Two-helix minibinder against a bacterial DNA alkylation repair enzyme

The target is a bacterial DNA alkylation repair enzyme, or possibly one domain of it. The binder is a 79-residue minibinder. The structures and the binding outcomes described here are all computer predictions; none has been checked by experiment.

Target sequence: MKDRVSLDMNWRVQEILAKAFDTFCKEQGYEKSLPVIREWLDSDNANVVRAVTEGLRIWTSRPFFKENPCLAIEWLSRHRGHESEYVRKSVGNALKDISKKHKESVAEELKKWDLSDPLVLFTYKYASKHPDKDIKKQ
Starting design: SEELEEVKAIMIETIFEFMGKMVQRGKLTRIQRRKPLNLIGIVLESNSVDEVISKIERTVKRYGYDDLLEEIKRALRSQ

Modelled complex:
């Protein structure tokens, strides 16, 4: 209840936060930003964590993370069982997006996941969902 | 509210500009990174304009970030 009301009333603030963080990291350079990215990823605030996981979703197409996709995959995977459903959705969708160009690296990580944990299973379903071209043939 | 969302957006943007300056001056150390993060947390968790302004002013003063405080006041005034 609190989380839904907060999300509904603060979505613009959440977008501003994510954009400001992305701009900061991009302007400083992602390698130079690693200490702050790591610190934010360890935050107790789910909105702060989500700002980072939303950034990692697109940063693998940008300098540094393009050459270091396994770092992004590792960092996202640390939150696979996060208490916030919104963080778990972000993590899963980010891994799905990354898998478009880094299929094998994401698949190797997903094999390590303990799917008996329902929170992790939730994230796994998002991470493993691909555009289903076979549904059109069936 | 719409006013609260605008105040929060201004504060977030101003805090990030301040963080950028800290990086340029070599001042965003491991210990110092926690202070801007705490300010962001206060902004996100505040439920009224009075609350966010009061808490941010007090905390920024306690941190000794006088130039950030002046930038926040200036940015809010220009609205």
């Amino acid at each position: 209840m609190k989380d839904r009301v907060s999300l509904d009333m603060n979505w613009r603030v959440q977008e501003i936060l994510a954009k400001a963080f992305d701009t900061f990291c991009k302007e400083q350079g992602y390698e130079k930003s690693l200490p702050v990215i790591r610190e934010w990823l360890d935050s107790d605030n789910a909105n702060v964590v989500r700002a980072v996981t939303e950034g990692l979703r697109i940063w693998t197409s940008r300098p540094f993370f393009k050459e270091n996709p396994c770092l992004a995959i590792e960092w996202l995977s640390r939150h696979r069982g996060h208490e916030s459903e919104y963080v778990r959705k972000s993590v899963g969708n980010a891994l799905k997006d990354i898998s478009k160009k880094h299929k094998e690296s994401v698949a190797e990580e997903l094999k390590k996941w303990d799917l008996s944990d329902p929170l992790v299973l939730f994230t796994y379903k998002y991470a493993s969902k691909h555009p289903d071209k076979d549904i059109k043939k069936q | 509210s719409e006013e609260l969302e605008e105040v929060k957006a201004i504060m977030i943007e101003t805090i990030f500009e301040f963080m950028g300056k800290m990086v340029q001056r070599g001042k965003l150390t491991r210990i110092q990174r926690r202070k801007p993060l705490n300010l962001i947390g206060i902004v996100l968790e505040s439920n009224s304009v009075d609350e966010v302004i009061s808490k941010i002013e007090r905390t920024v003063k306690r941190y000794g970030y006088d130039d950030l405080l002046e930038e926040i006041k200036r940015a809010l005034r220009s609205q």

The starting design laid two helices across a mostly helical, largely greasy face of the target. On helix 1, Glu5 and Lys8 rested against the target's Val13, Ala9 against Ile16, and Ile12 against Leu17. Phe16 reached Leu17, Ala20, Phe21, Phe24 and Trp40, while Met19 and Val23 covered Phe24, with Val23 also touching Gln28. On helix 2, Arg33 lay over Pro35 and Val36, Leu37 over Trp40 and Val48, Ile40 over Trp40, and Leu44 over Leu17. Each round below mutated the baseline, meaning the best design up to that point.

1. The first mutation was Leu37Trp, on helix 2. Leu37 had sat against the target's Trp40 and Val48. With Trp in its place, predicted binding went down, and the baseline stayed as it was. Trp37 was modelled against Phe21, Phe24, Val36 and Trp40, but it lost Val48. More aromatic contact did not help, perhaps because the side chain was too bulky for the spot.

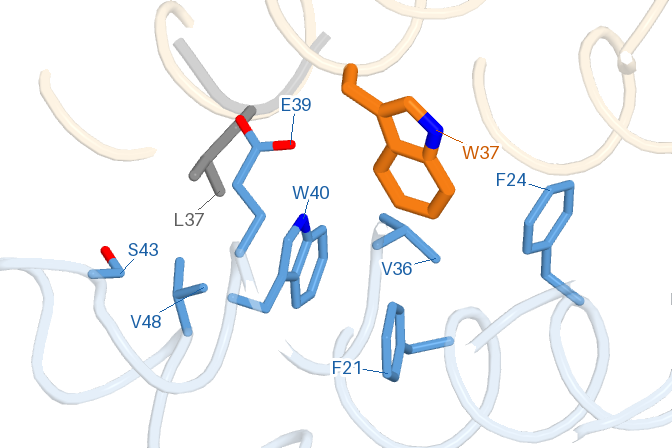
Leu37Trp with the target's Phe24, Trp40 and Val48: old side chain gray, new one orange, target residues blue. Here and below, any dashes link polar atoms that lie close in one sampled model; some don't hold up in repeat predictions, and the text doesn't count them.

2. This round combined Phe16His + Glu45Asp. Phe16 was the broadest contact on helix 1, touching Leu17, Ala20, Phe21, Phe24 and Trp40 of the target; Glu45, on helix 2, only just reached Asn45. Scored against the target, the pair gave a large predicted loss in affinity, so the baseline was kept. Neither new side chain could be placed reliably. A polar ring is a poor match for a greasy patch, which may be part of the reason, but the two mutations were not separated.

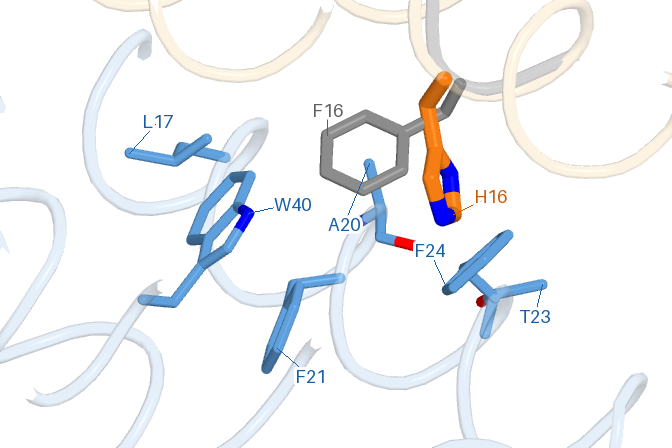
Phe16His laid over the earlier design's pose, near the target's Leu17, Phe21, Phe24 and Trp40.

3. Next came Ala9Glu + Leu44His. Ala9 had touched the target's Ile16 from helix 1, and Leu44 had touched Leu17 from helix 2. Under this pair the interface was predicted to become weaker, and the baseline did not change. Glu9 still met Ile16. His44 touched Val13, Gln14, Leu17 and Asn47, with a hydrogen bond to Asn47, and the binder's Arg34 formed a salt bridge with the target's Glu39. These added polar contacts evidently did not make up for whatever was lost, and this round could not say which mutation cost more.

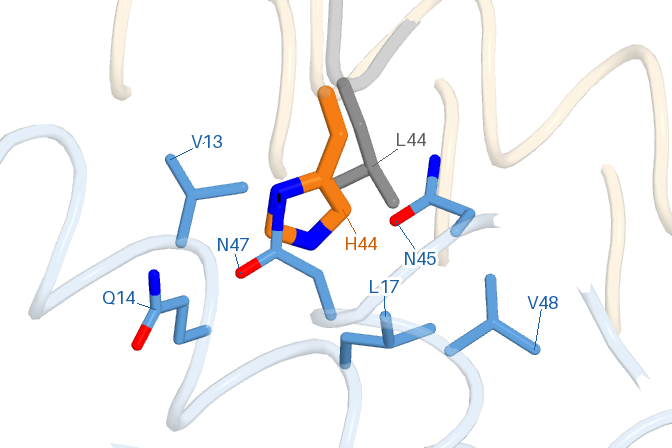
Leu44His with the target's Val13, Gln14, Leu17 and Asn47.

4. Glu5Phe + Phe16Tyr changed two helix 1 positions: Glu5, which lay against the target's Val13, and Phe16, with its five contacts. The double mutant was expected to bind far more weakly than the baseline, which was retained. Phe5 kept Val13, and Tyr16 kept everything except Leu17, though Ala9 lost Ile16. One possible cause is the hydroxyl that Tyr brings into a greasy setting, but Glu5Phe may share the blame.

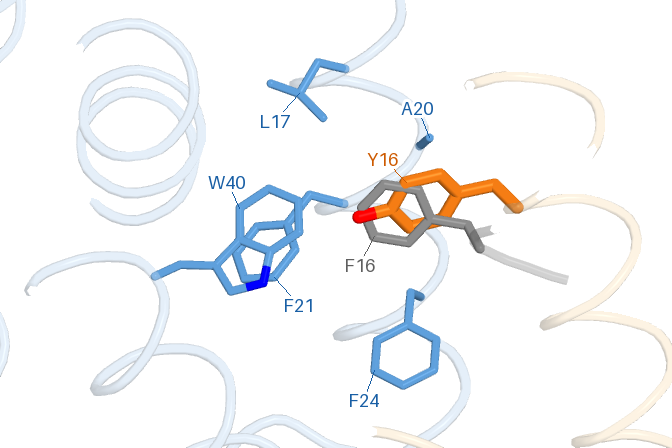
Phe16Tyr with the target's Leu17, Ala20, Phe21, Phe24 and Trp40.

5. Lys8Glu was tested alone. Lys8 sat near the start of helix 1, against the target's Val13. Binding was predicted to go down sharply, and the baseline stood. Glu8 still touched Val13, and the model even gained a contact from Glu13 to Ile16 and a salt bridge from Arg34 to Glu39. The contacts therefore do not explain the drop; the reversal of charge is the obvious suspect.

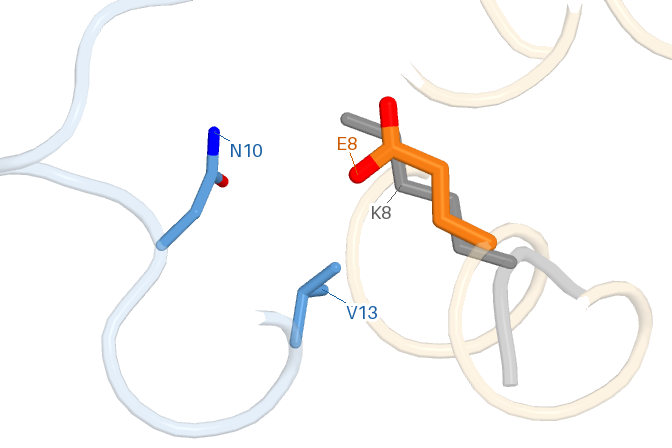
Lys8Glu with the target's Asn10 and Val13.

6. Ile12Lys + Leu37Ser replaced one greasy residue on each helix. Ile12 had covered the target's Leu17, and Leu37 had covered Trp40 and Val48. Scored against the target, the variant showed a large predicted loss in affinity, leaving the baseline in place. Neither new residue had a dependable position. Both swaps put polar groups where greasy ones had been, which probably hurt, though their shares are unknown.

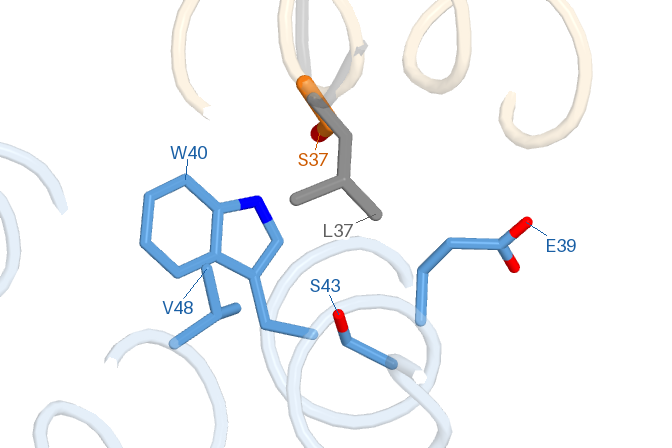
Leu37Ser laid over the earlier design's pose, near the target's Trp40 and Val48.

7. Ile12Met + Ile40Val kept both positions greasy. Ile12 had touched the target's Leu17, and Ile40, on helix 2, had touched Trp40. The interface was nevertheless predicted to become much weaker, and the baseline was not replaced. Met12 met Leu17 and also Ile16, and Val40 held on to Trp40, while Ala9 lost Ile16. Small differences in shape may matter here, but the contacts give no clear answer.

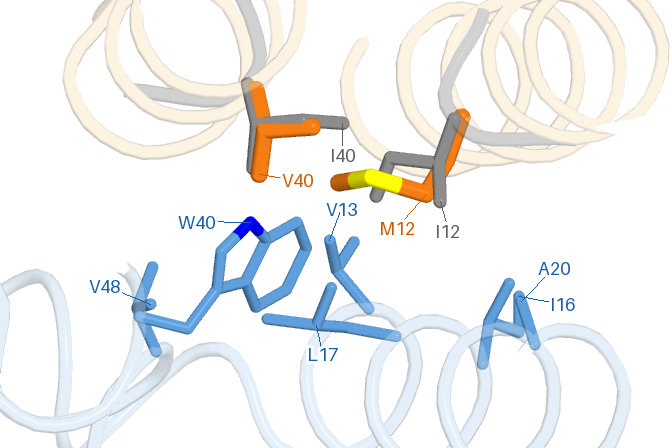
Ile12Met + Ile40Val with the target's Ile16, Leu17 and Trp40.

8. Leu44His returned, this time by itself. As before, Leu44 had rested on the target's Leu17. The variant was expected to bind more weakly than the baseline, which carried on unchanged. His44 touched Val13, Gln14 and Asn47 and formed a hydrogen bond with Asn47, but it no longer met Leu17, although Ile40 now did. The mutation was therefore unfavorable in its own right, plausibly because a polar ring had replaced a greasy side chain.

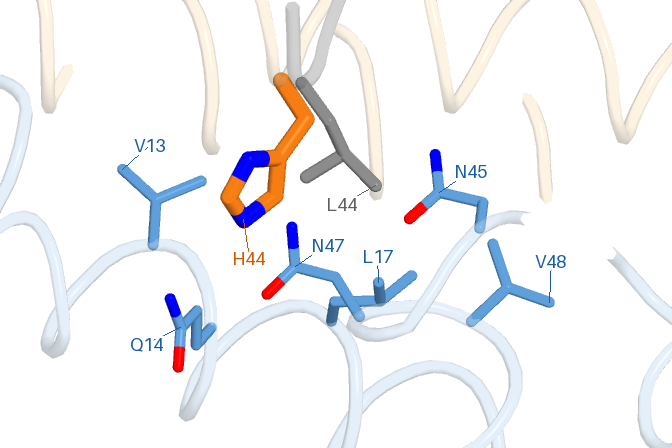
Leu44His alone, with the target's Val13, Gln14, Leu17 and Asn47.

9. Glu13Leu put a greasy residue on helix 1 where Glu13 had only grazed the target's Ile16. Predicted binding stayed about flat, so the mutation was not carried forward. Leu13 made a fuller contact with Ile16. That seems to have been worth little overall, perhaps because the position lies toward the margin of the interface.

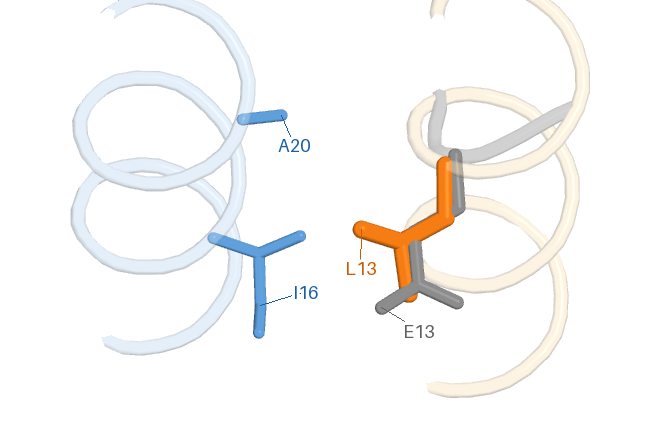
Glu13Leu with the target's Ile16 and Ala20.

10. Ala9Thr + Phe16Arg altered the small residue against the target's Ile16 and the large aromatic one over Leu17, Ala20, Phe21, Phe24 and Trp40. Scored against the target, the pair gave a large predicted loss in affinity, and the baseline remained. Neither Thr9 nor Arg16 could be placed with confidence. A charged side chain among so many greasy neighbors is a likely problem, but Ala9Thr was never tested without it.

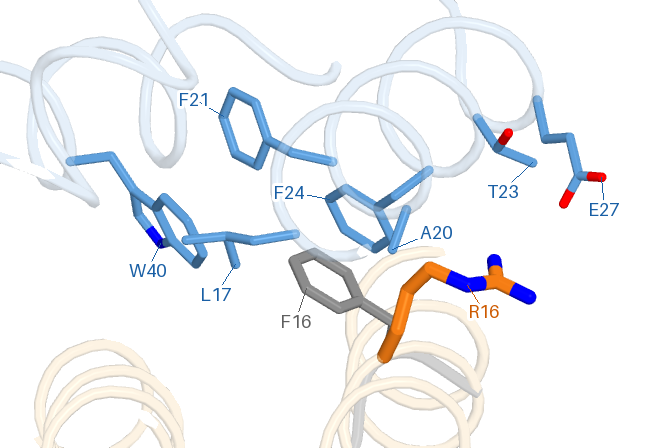
Phe16Arg laid over the earlier design's pose, near the target's Leu17, Phe21, Phe24 and Trp40.

11. Arg34Lys swapped one positive residue for another on helix 2, where Arg34 had hardly touched the target's Glu39. The interface was predicted to become neither stronger nor weaker, and the baseline kept its Arg. Lys34 formed a salt bridge with Glu39, and the binder's Glu45 gained a hydrogen bond with Asn45. Both residues carry the same charge, which may be why the exchange mattered so little.

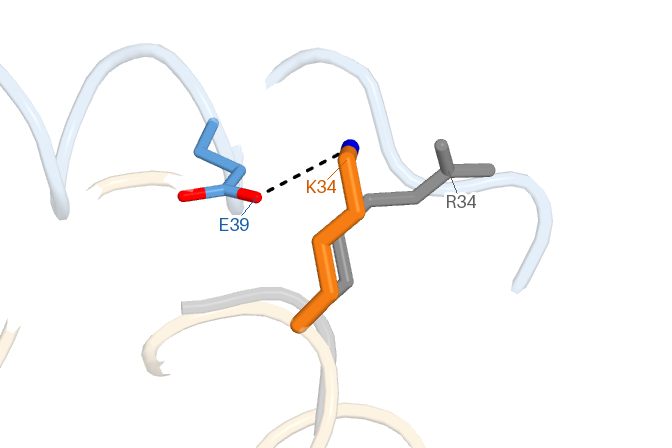
Arg34Lys with the target's Glu39.

12. Phe16Ile revisited the center of helix 1, where Phe16 touched Leu17, Ala20, Phe21, Phe24 and Trp40. The variant was predicted to bind better than the running best, and it became the new baseline. Ile16 made fewer contacts, keeping Ala20, Phe24 and Trp40. Elsewhere, Glu13 now met Ile16 of the target, Arg34 formed a salt bridge with Glu39, and Leu37 also touched Glu39. A smaller greasy side chain may have let the two surfaces settle together better.

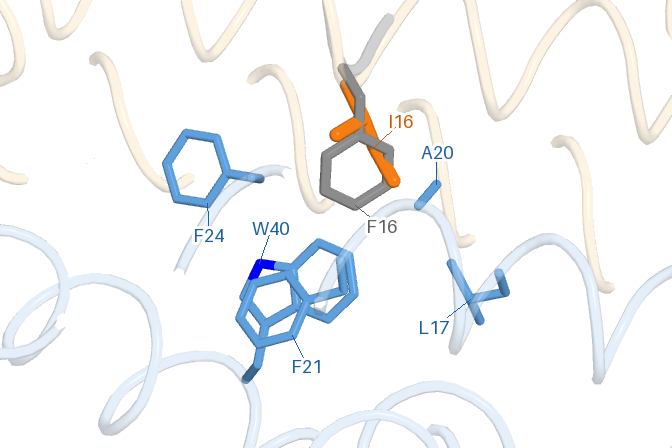
Phe16Ile with the target's Ala20, Phe24 and Trp40.

13. Glu5Asp + Leu37Ile was built on that baseline. Glu5 touched the target's Val13, and Leu37 touched Glu39, Trp40 and Val48. Predicted binding went up again, and the double mutant became the baseline. Both new residues kept the contacts of the old ones. Around them, Arg30 gained a salt bridge with Glu39, Arg33 also reached Glu39, and Ile40 added Leu17. The extra charge pairing may have helped, but the gain cannot be assigned to either mutation.

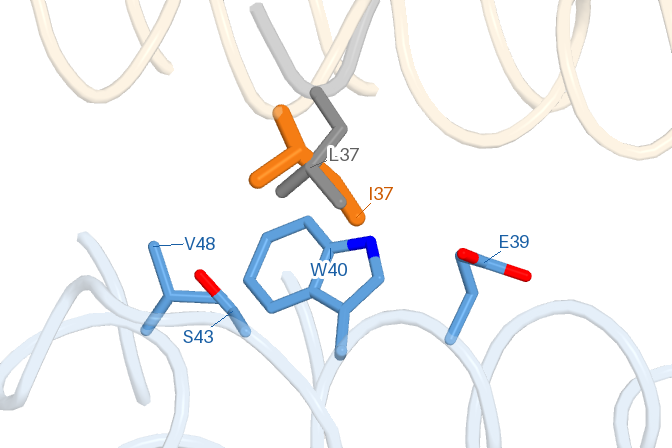
Leu37Ile with the target's Glu39, Trp40 and Val48.

14. Ile16Leu exchanged one greasy residue for another of the same size. Ile16 had touched the target's Ala20, Phe24 and Trp40. Scored against the target, Leu gave a predicted loss in affinity, and Ile16 stayed in the baseline. Leu16 kept those contacts and added Phe21, but Met19 lost Phe21 and Ile37 lost Val48. With size equal, the difference in branching is the likeliest cause.

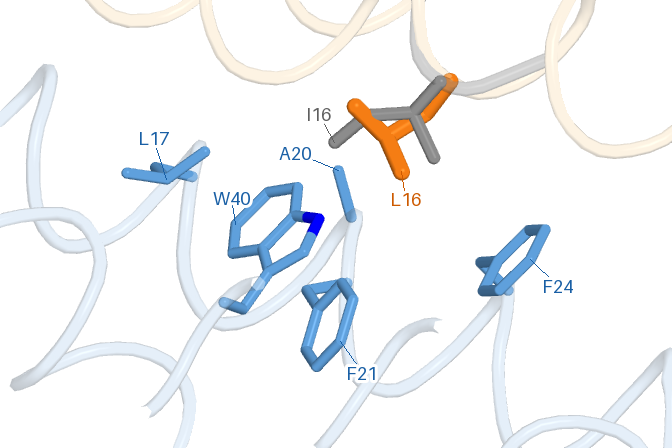
Ile16Leu with the target's Ala20, Phe21, Phe24 and Trp40.

15. Arg34Gln + Glu45Val changed two helix 2 positions. Arg34 now held a salt bridge with the target's Glu39, while Glu45 only brushed Asn45. The interface was predicted to become much weaker, so the baseline was left alone. Gln34 scarcely reached Glu39, and Val45 held no lasting contact. Losing the positive charge opposite Glu39 is a reasonable explanation, though Glu45Val may have contributed.

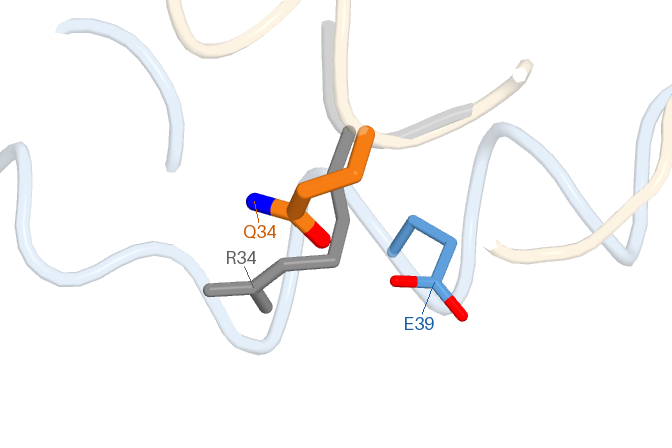
Arg34Gln with the target's Glu39.

16. Arg30Asn + Ile40Val affected the Arg30 salt bridge with the target's Glu39 and Ile40's contacts with Leu17 and Trp40. The variant was expected to bind far more weakly than the baseline, which was kept. Asn30 had no stable contact, Val40 kept only Leu17, and Ile16 lost Phe24. The missing charge and the shorter greasy side chain could each have contributed.

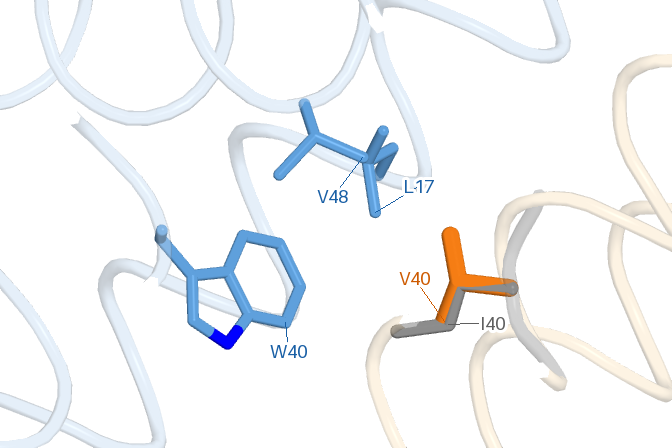
Ile40Val with the target's Leu17, Trp40 and Val48.

17. Ile12Val + Glu13Trp changed neighbors on helix 1. Ile12 had covered the target's Leu17, and Glu13 had touched Ile16. Predicted binding went down sharply, and the baseline held. Neither Val12 nor Trp13 had a reliable placement, so the contacts offer no explanation. The bulk of Trp is one candidate.

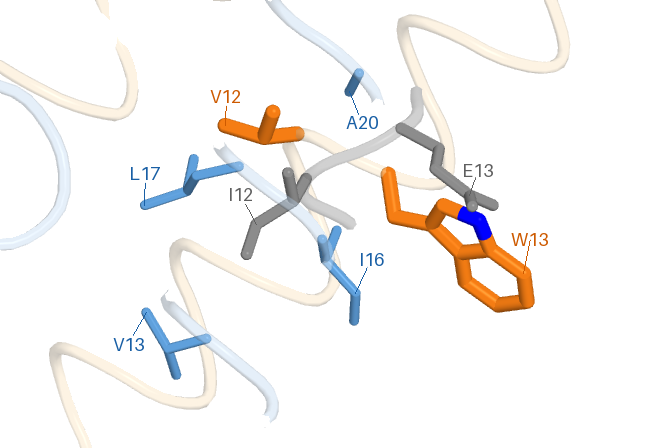
Ile12Val + Glu13Trp with the target's Val13, Ile16 and Leu17.

18. Arg30Lys + Ile40Phe again paired the residue bound to the target's Glu39 with the one over Leu17 and Trp40. Scored against the target, it gave a large predicted loss in affinity, and the baseline was not replaced. Lys30 kept the charge but not a stable contact. Phe40 kept both of its partners, yet Ile16 lost Trp40 and Met19 lost Phe21. The larger ring may have disturbed its surroundings, but the two effects were not separated.

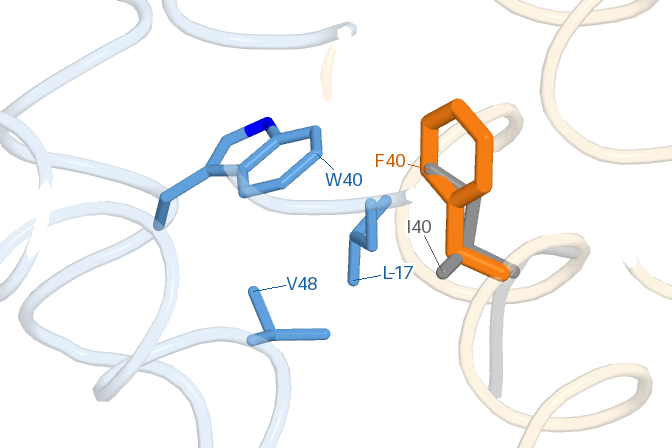
Ile40Phe with the target's Leu17, Trp40 and Val48.

The best design overall was therefore the baseline from round 13, which carries Glu5Asp, Phe16Ile and Leu37Ile. It was predicted to bind far better than the starting design.

Final design: SEELDEVKAIMIETIIEFMGKMVQRGKLTRIQRRKPINLIGIVLESNSVDEVISKIERTVKRYGYDDLLEEIKRALRSQ

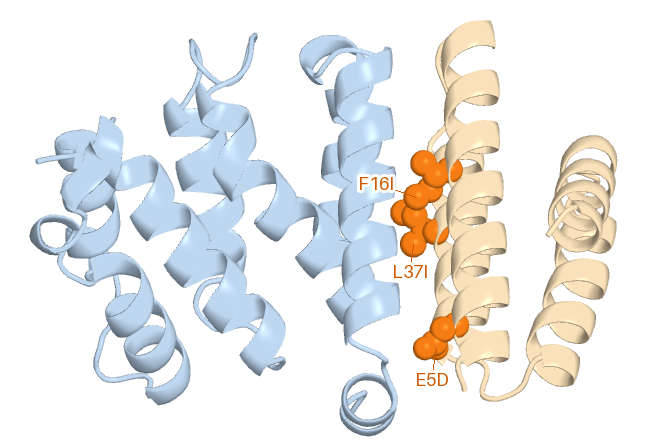
The whole final complex, target pale blue and binder pale orange, with the side chains that differ from the start shown as orange spheres.

The predictions favor a binder that fits this target's greasy groove closely and surrounds Glu39 with positive charge. Position 16, over Ala20, Phe24 and Trp40, favored Ile: Phe and Leu were both worse on their own, and Tyr, His and Arg all appeared in much weaker pairs. Position 37, over Trp40 and Val48, suited a branched greasy residue. Trp was worse there alone, while Ile improved on Leu only in company with Glu5Asp. Position 44 favored Leu over His, even though His gained a hydrogen bond.

Ile is the safer choice at positions 12 and 40, over Leu17 and Trp40. Every replacement tried there did badly, but always alongside another mutation. Arg at 30, 33 and 34 gathers around Glu39. Lys was an even exchange for Arg at 34 in the starting design, whereas the losses with Gln34, Asn30 and Lys30 all came in pairs. Lys8 should stay positive, since Glu was much worse there. Position 13 tolerated Leu with no gain, and position 5 accepted Asp as part of an improved pair.

What to avoid is polar or charged groups against the greasy surface, oversized side chains at position 37, and the assumption that more contacts mean better binding. Several variants gained contacts and were still predicted to bind more weakly.